# Fitting a nanobody to a DUF192 domain-containing protein

The site on this bacterial DUF192 domain-containing protein mixes greasy side chains with charged groups and loop backbone. A binder has to cover the grease while finding hydrogen-bond partners for any polar atoms it takes away from water. Our binder is a nanobody, numbered sequentially along its chain instead of by an antibody scheme.

Target: MFKTMVVARLQKNNAVISDHVIQADTFGKRLKGLIGYKQLPPNHSILIKPCKSIHTFFMRFPIDVLFLSDQNDVIAMYKALQPYRITATVRKACAVLETNAGVIITHQISLRDQLRFEI

Starting nanobody: QVQLVESGGGLVQAGGSLRLSCAASGLTLSLYLLGWFRQAPGKEREFVAAISRSGETGYADSVKGRFTISRDNSKNTQYLQMNSLKPEDTAVYYCAAVDPYYFYSSEESAYWGQGTQVTVSS

All structures and binding outcomes here are computed, with no experiment behind them. Each mutant is compared with the parent sequence, meaning the best design so far, and mutations always refer to the binder.

## Y101F/F103Y/Y104S

In the binder's CDR3 loop, Tyr101 rests against target Lys29, Phe103 against target Asp25 and Lys29, and Tyr104 has no stable contact. Carrying these mutations, the binder is predicted to bind like the parent sequence, which stays.

Phe101 hydrogen-bonds to target His55 through backbone, Tyr103 meets target Ile48, and Ser104 pairs backbones with target Lys52 and Ser53. The new contacts may simply offset the old.

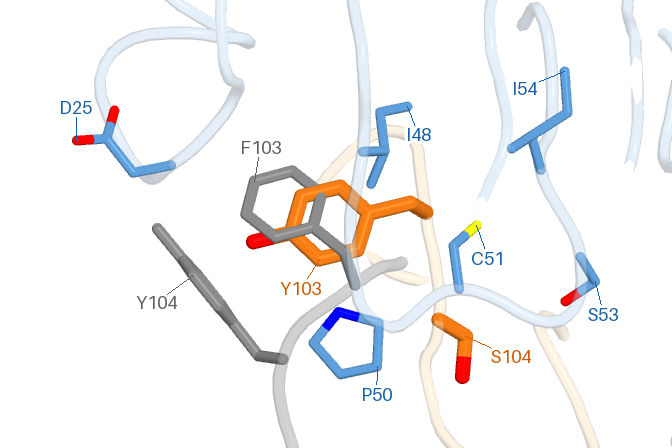
F103Y/Y104S near target Ile48 and Ser53, with the old binder overlaid on the new pose, old side chains gray, new ones orange and target residues blue. Here and below, any dashes link polar atoms that lie close in one sampled model; a bond that most other predictions lack is treated as absent in the text.

## L34V/Y104W/S109R

Binder Leu34 in CDR1 grazes target Phe57, Tyr104 has no steady partner, and Ser109 in CDR3 hydrogen-bonds to target Ser53 and lies against Ile54. Predicted affinity falls below that of the parent sequence.

Trp104 reaches target Ser53, His55 and Ile86, but Val34 and Arg109 find no lasting contact. Losing the small serine's fit may outweigh the added packing.

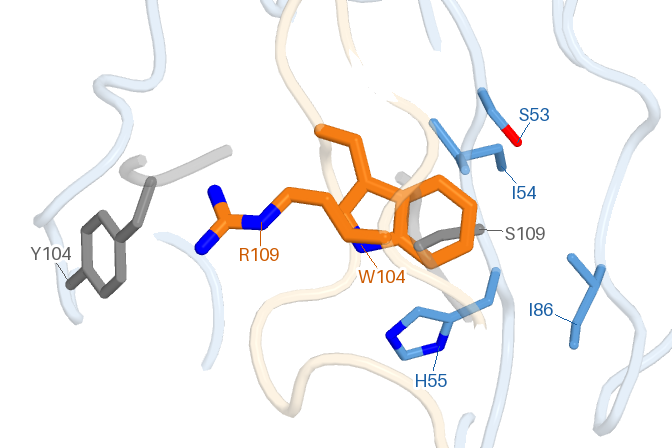
Y104W/S109R overlaid near target Ser53, His55 and Ile86.

## D99N/F103Y/Y104S

Asp99 in CDR3 makes a backbone hydrogen bond with target His55, Phe103 contacts target Asp25 and Lys29, and Tyr104 is unengaged. The predicted effect on binding is positive, and this mutant becomes the parent sequence.

Asn99 keeps its bond, and binder residues 101 and 102 also bond to His55. Tyr103 bonds to the backbone of target Asp25 and nestles against Ile48, Cys51 and Ile54, while Ser104 pairs with target Lys52 and Ser53. The first mutant shared F103Y/Y104S, so removing the charge at 99 may help, though D99N is never tested alone.

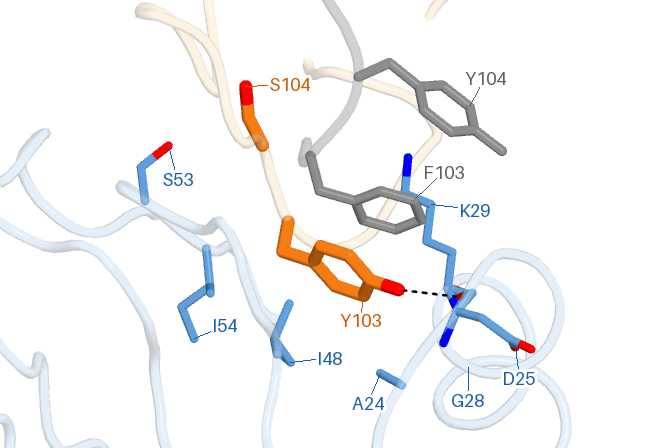
F103Y/Y104S overlaid near target Asp25, Ile48 and Ile54.

## E56R/S104R/S105G

Glu56 in CDR2 leans on target Phe58, Ser104 pairs with target Lys52 and Ser53, and Ser105 touches target Pro50. With these mutations, modelled binding matches the parent sequence, which is kept.

Arg56 still covers Phe58, but Arg104 disengages, Gly105 hardly reaches Pro50, and hydrogen bonds to target His55 and Asp25 disappear. The contacts do not explain the tie.

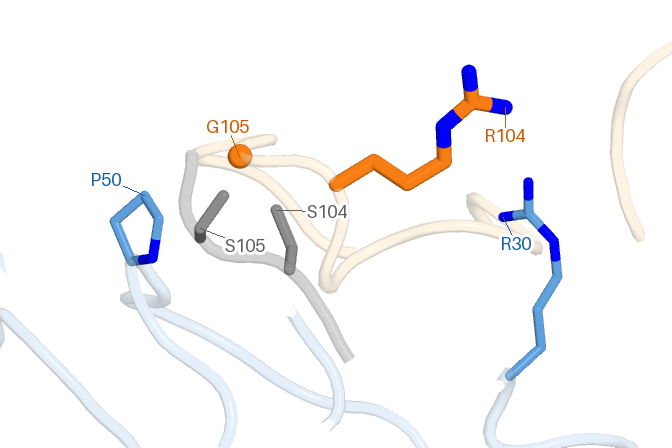
S104R/S105G overlaid near target Arg30 and Pro50.

## Y102R

Tyr102 in CDR3 lies against target Lys32 and His55, pairing with the latter's backbone. Predicted affinity improves, and Y102R joins the parent sequence.

Arg102 keeps that pairing, adds a hydrogen bond to the His55 backbone, reaches target Met59 and forms a salt bridge with target Glu98. Binder Tyr103 switches its hydrogen bond from Asp25 to Glu98. Arginine probably suits this spot because its long stem can pack while its charged tip satisfies the carboxylate.

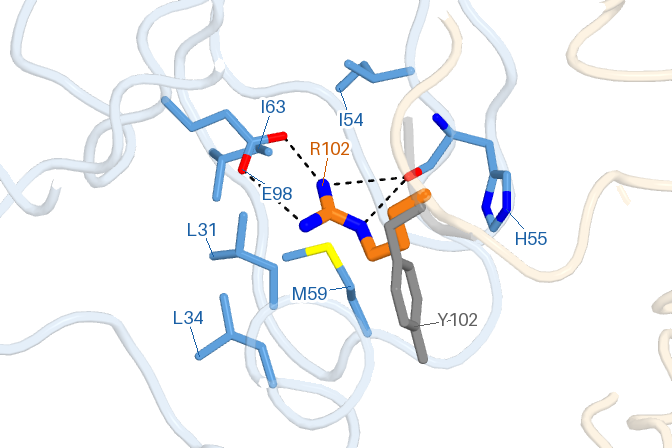
Y102R among target His55, Met59 and Glu98.

## Y101F

Tyr101 engages target His55 through a backbone hydrogen bond. The computed effect of removing its hydroxyl is neutral, so the parent sequence stands.

Phe101 keeps the bond and settles against target Phe27, Arg30 and Leu31. The hydroxyl seems dispensable, but the extra packing brings no evident gain.

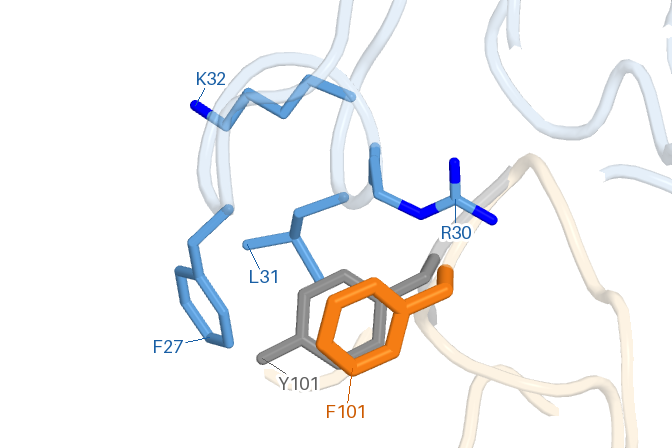
Y101F beside target Phe27, Arg30 and Leu31.

## L33N/I51M/V98F

Leu33 in CDR1 covers target Phe57 and Phe58, Ile51 in CDR2 skims Phe58, and Val98 in CDR3 contacts target His55, Phe57 and Ile86. This mutant is predicted to bind worse than the parent sequence.

Met51 and Phe98 keep the same partners, but Asn33 leaves both rings and binder Trp112 loses Ile86. A polar amide is probably poor cover for phenylalanines, although the larger Phe98 could also disturb the fit.

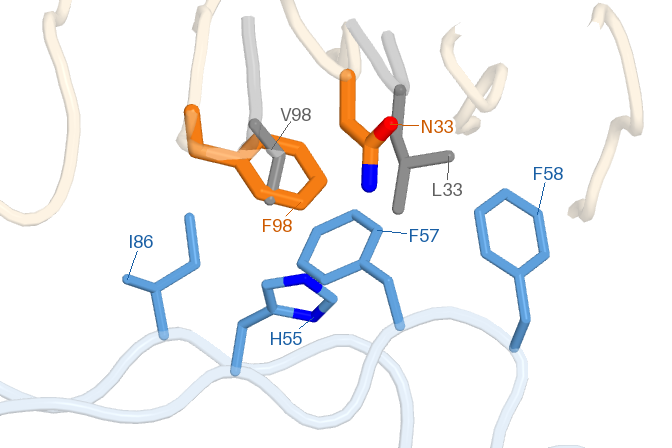
V98F and L33N near target Phe57, Phe58 and Ile86.

## Y101H

Tyr101 again starts with its backbone bond to target His55. Affinity is retained in the prediction, and the parent sequence is unchanged.

His101 makes the same bond. Tyrosine, phenylalanine and histidine perform alike, suggesting that the main chain matters more here than the choice of ring.

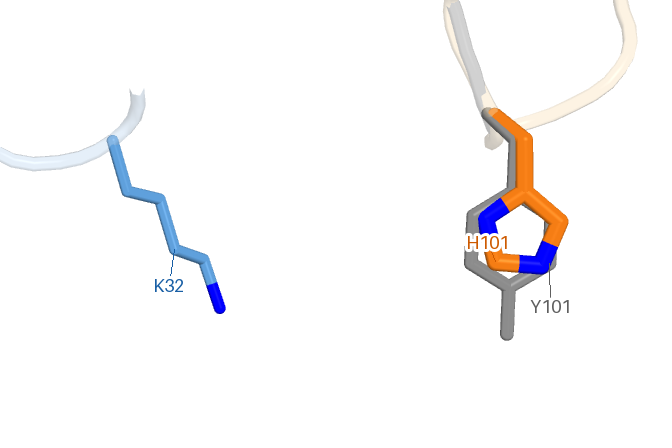
Y101H near target Lys32.

## A50W

Ala50 in CDR2 sits against target Phe57, Phe58 and Tyr84. The predicted effect of A50W is strongly negative.

Trp50 still touches Phe57 and Tyr84, but binder positions 50, 52 and 56 all lose Phe58. A space that suits a methyl group probably cannot take an indole without displacing that ring.

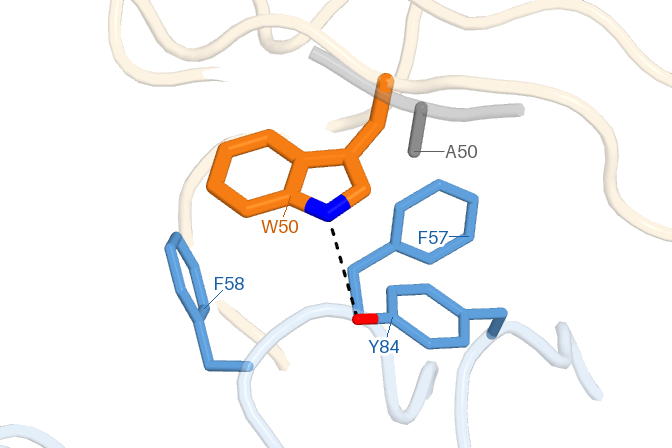
A50W among target Phe57, Phe58 and Tyr84.

## L33A/S105G/S109V

Leu33 covers target Phe57 and Phe58, Ser105 touches target Pro50, and Ser109 hydrogen-bonds to target Ser53. Carrying all three mutations, the binder is expected to bind more weakly than the parent sequence.

Ala33 and Gly105 make only glancing contacts, and Val109 rests on target Ser53 and Ile54 without a hydrogen bond. S105G appeared in an earlier tie, so positions 33 and 109 are likelier causes.

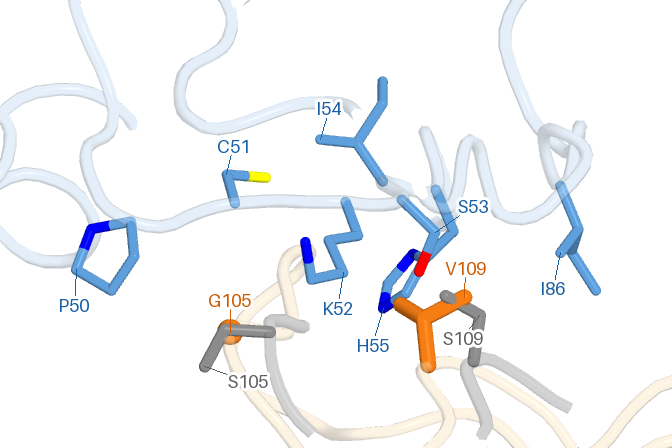
S109V and S105G near target Pro50, Ser53 and Ile54.

## R102G/S104L/A110L

Arg102 engages target His55, Met59 and Glu98, Ser104 pairs with target Lys52 and Ser53, and Ala110 in CDR3 touches target Ile86. Predicted affinity drops far below that of the parent sequence.

Leu110 keeps Ile86, but Gly102 and Leu104 only brush the target, and binder Tyr103 loses its bond to Glu98. Binder Glu56 gains a salt bridge with target Arg60, apparently too little to replace the lost network.

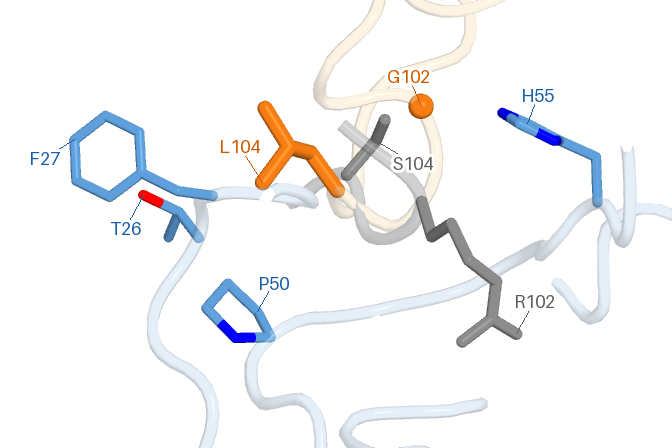
R102G/S104L overlaid near target Phe27, Pro50 and His55.

## S52N/R102F/S104Y

Ser52 in CDR2 contacts target Phe58, Arg102 links target His55 and Glu98, and Ser104 pairs with the target's backbone. The modelled effect on binding is strongly negative.

Asn52 keeps Phe58, Phe102 moves to target Lys32 and Ile48, and Tyr104 skims target Pro50. Neither 102 nor 103 now bonds to Glu98, plausibly because a phenyl ring cannot replace arginine's charge.

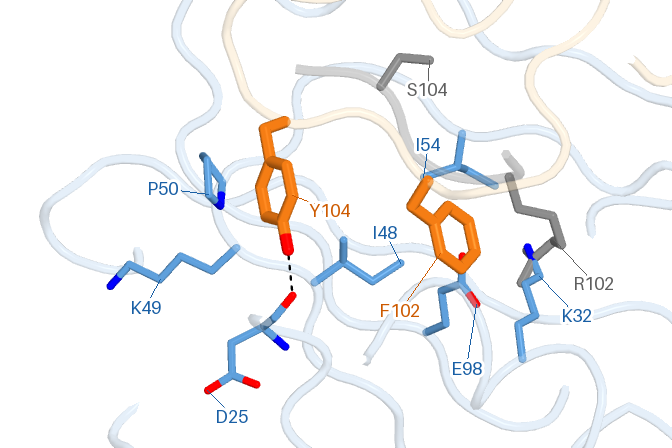
R102F/S104Y near target Lys32, Ile48 and Glu98.

## S54G/R102Y/S104Y

Binder Ser54 in CDR2 has no stable contact, Arg102 holds target His55 and Glu98, and Ser104 pairs with target Lys52 and Ser53. This mutant is predicted to bind worse than the parent sequence.

Gly54 stays unengaged, Tyr102 only grazes His55 and Glu98, and Tyr104 shifts to target Asp25 and Thr26. Undoing Y102R likely accounts for some of the loss.

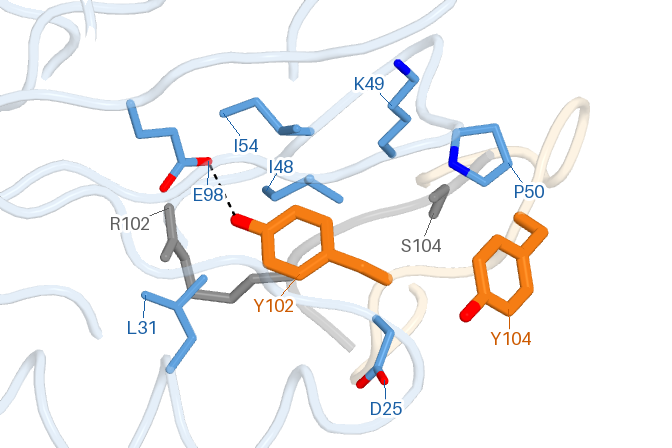
R102Y/S104Y overlaid near target Asp25, Ile54 and Glu98.

## A50K/N99H/A110W

Ala50 sits against target Phe57, Phe58 and Tyr84, Asn99 bonds to target His55, and Ala110 touches target Ile86. Computed affinity is greatly diminished relative to the parent sequence.

All three replacements keep those partners, but binder Glu56 loses Phe58 and Ser109 loses its bond to target Ser53. Crowding at 50 would echo A50W, now with a charge to bury, though the other mutations may contribute.

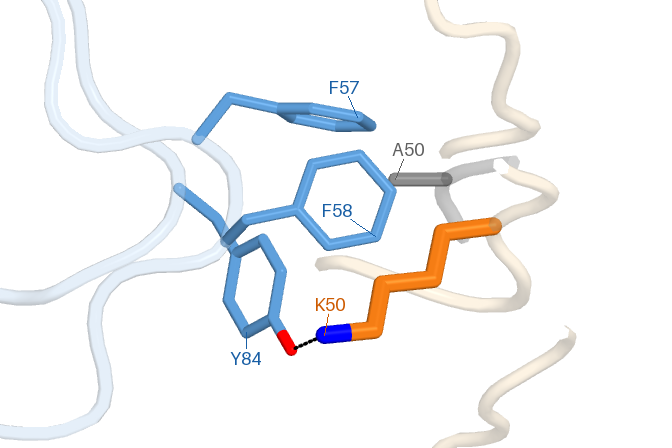
A50K among target Phe57, Phe58 and Tyr84.

## E56R/Y101F/S105V

Glu56 leans on target Phe58, Tyr101 bonds to target His55, and Ser105 touches target Pro50. The predicted effect is positive, making this mutant the parent sequence.

Arg56 and Val105 keep their partners, and Phe101 adds target Phe27, Arg30 and Leu31. Binder Pro100 gains a backbone bond with His55 and Arg102 pairs with Leu31, although Ser109 loses its bond to target Ser53. Valine may suit the nonpolar proline better than serine does, but Y101F alone was neutral and neither other mutation is isolated.

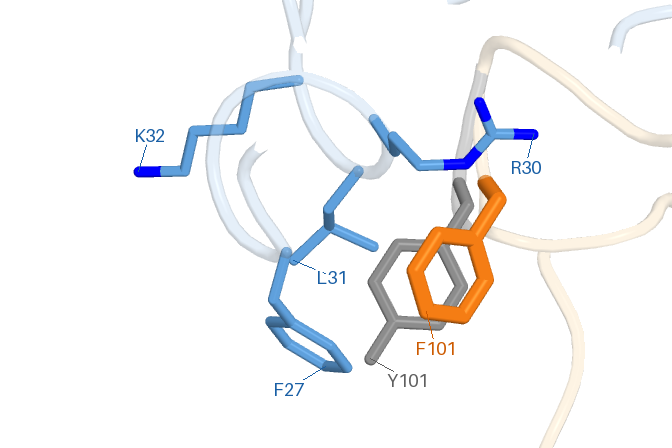
Y101F, one of this mutant's changes, beside target Phe27, Arg30 and Leu31.

## L34I/V98T/N99L

Binder Leu34 grazes target Phe57, Val98 contacts target His55, Phe57 and Ile86, and Asn99 bonds to His55. Carrying these mutations, the binder is predicted to bind less well than the parent sequence.

Ile34 and Thr98 lose Phe57, Leu99 gives up the hydrogen bond, and binder Trp112 leaves Ile86. Making a greasy position polar and a polar one greasy probably mismatches this surface.

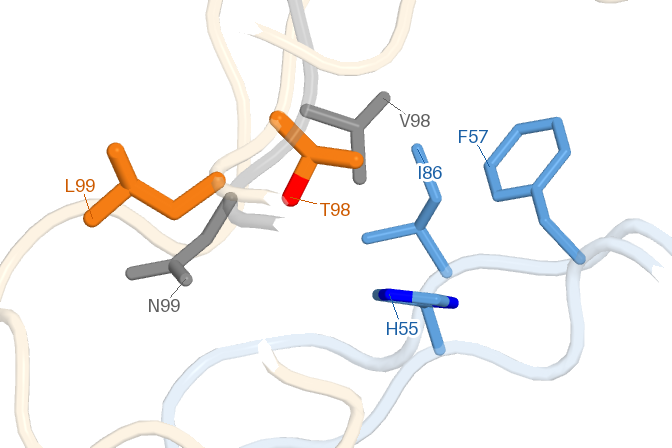
V98T/N99L near target His55, Phe57 and Ile86.

## R102W

Arg102 now bonds to the backbones of target Arg30, Leu31 and His55, packs against Lys32, Ile35 and Met59, and forms its salt bridge with Glu98. Predicted affinity falls far below that of the parent sequence.

Trp102 keeps only Lys32 and His55, and binder Phe101 loses target Phe27 and Arg30. This single mutation suggests that bulk cannot substitute for arginine's flexibility and charge.

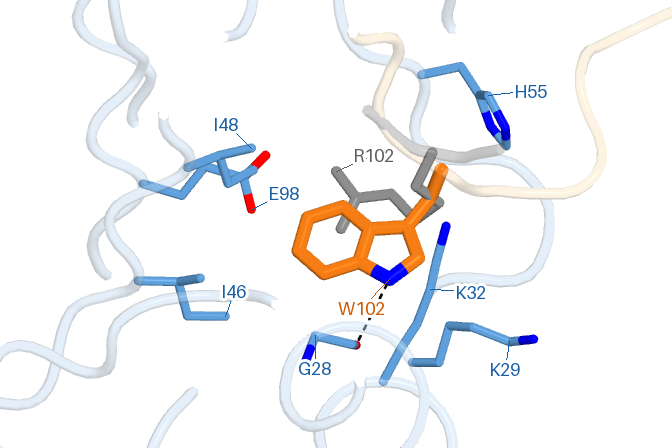
R102W near target Lys32, His55 and Glu98.

## What this target wants from a binder

The best design carries E56R/D99N/Y101F/Y102R/F103Y/Y104S/S105V. It is predicted to bind far better than the start, with a confidently modelled interface.

Final nanobody: QVQLVESGGGLVQAGGSLRLSCAASGLTLSLYLLGWFRQAPGKEREFVAAISRSGRTGYADSVKGRFTISRDNSKNTQYLQMNSLKPEDTAVYYCAAVNPFRYSVSEESAYWGQGTQVTVSS

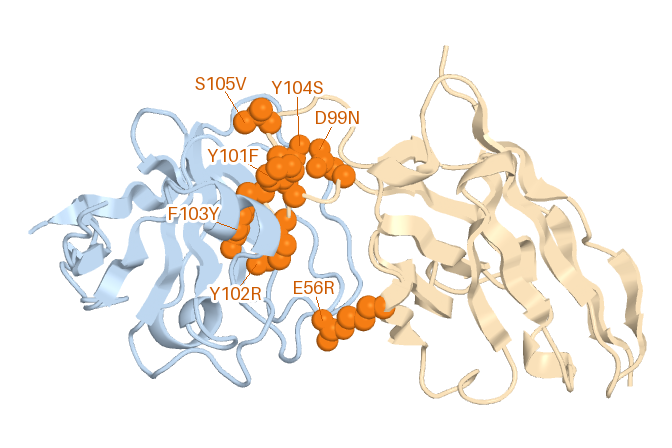
The final complex, with the target pale blue, the binder pale orange and side chains that differ from the start as orange spheres.

The predictions most clearly favor arginine at binder position 102, reaching target Glu98 and the His55 backbone. Around it, they favor Asn99 bonding to His55, and Tyr103 bonding to Glu98 while covering target Ile48 and Ile54, though these two were only tested in combination. Position 101 accepts several rings, while Ser104 and Val105 fit along the target loop from Pro50 to Ser53.

Over target Phe57, Phe58, Tyr84 and Ile86, the models favor modest nonpolar side chains at Leu33, Ala50, Val98 and Ala110, backed by framework Phe37, Phe47 and Trp112. They argue against bulk at 50 and against aromatics or glycine at 102. More tentatively, they disfavor shrinking 33, making 33 or 98 polar, or replacing Ser109.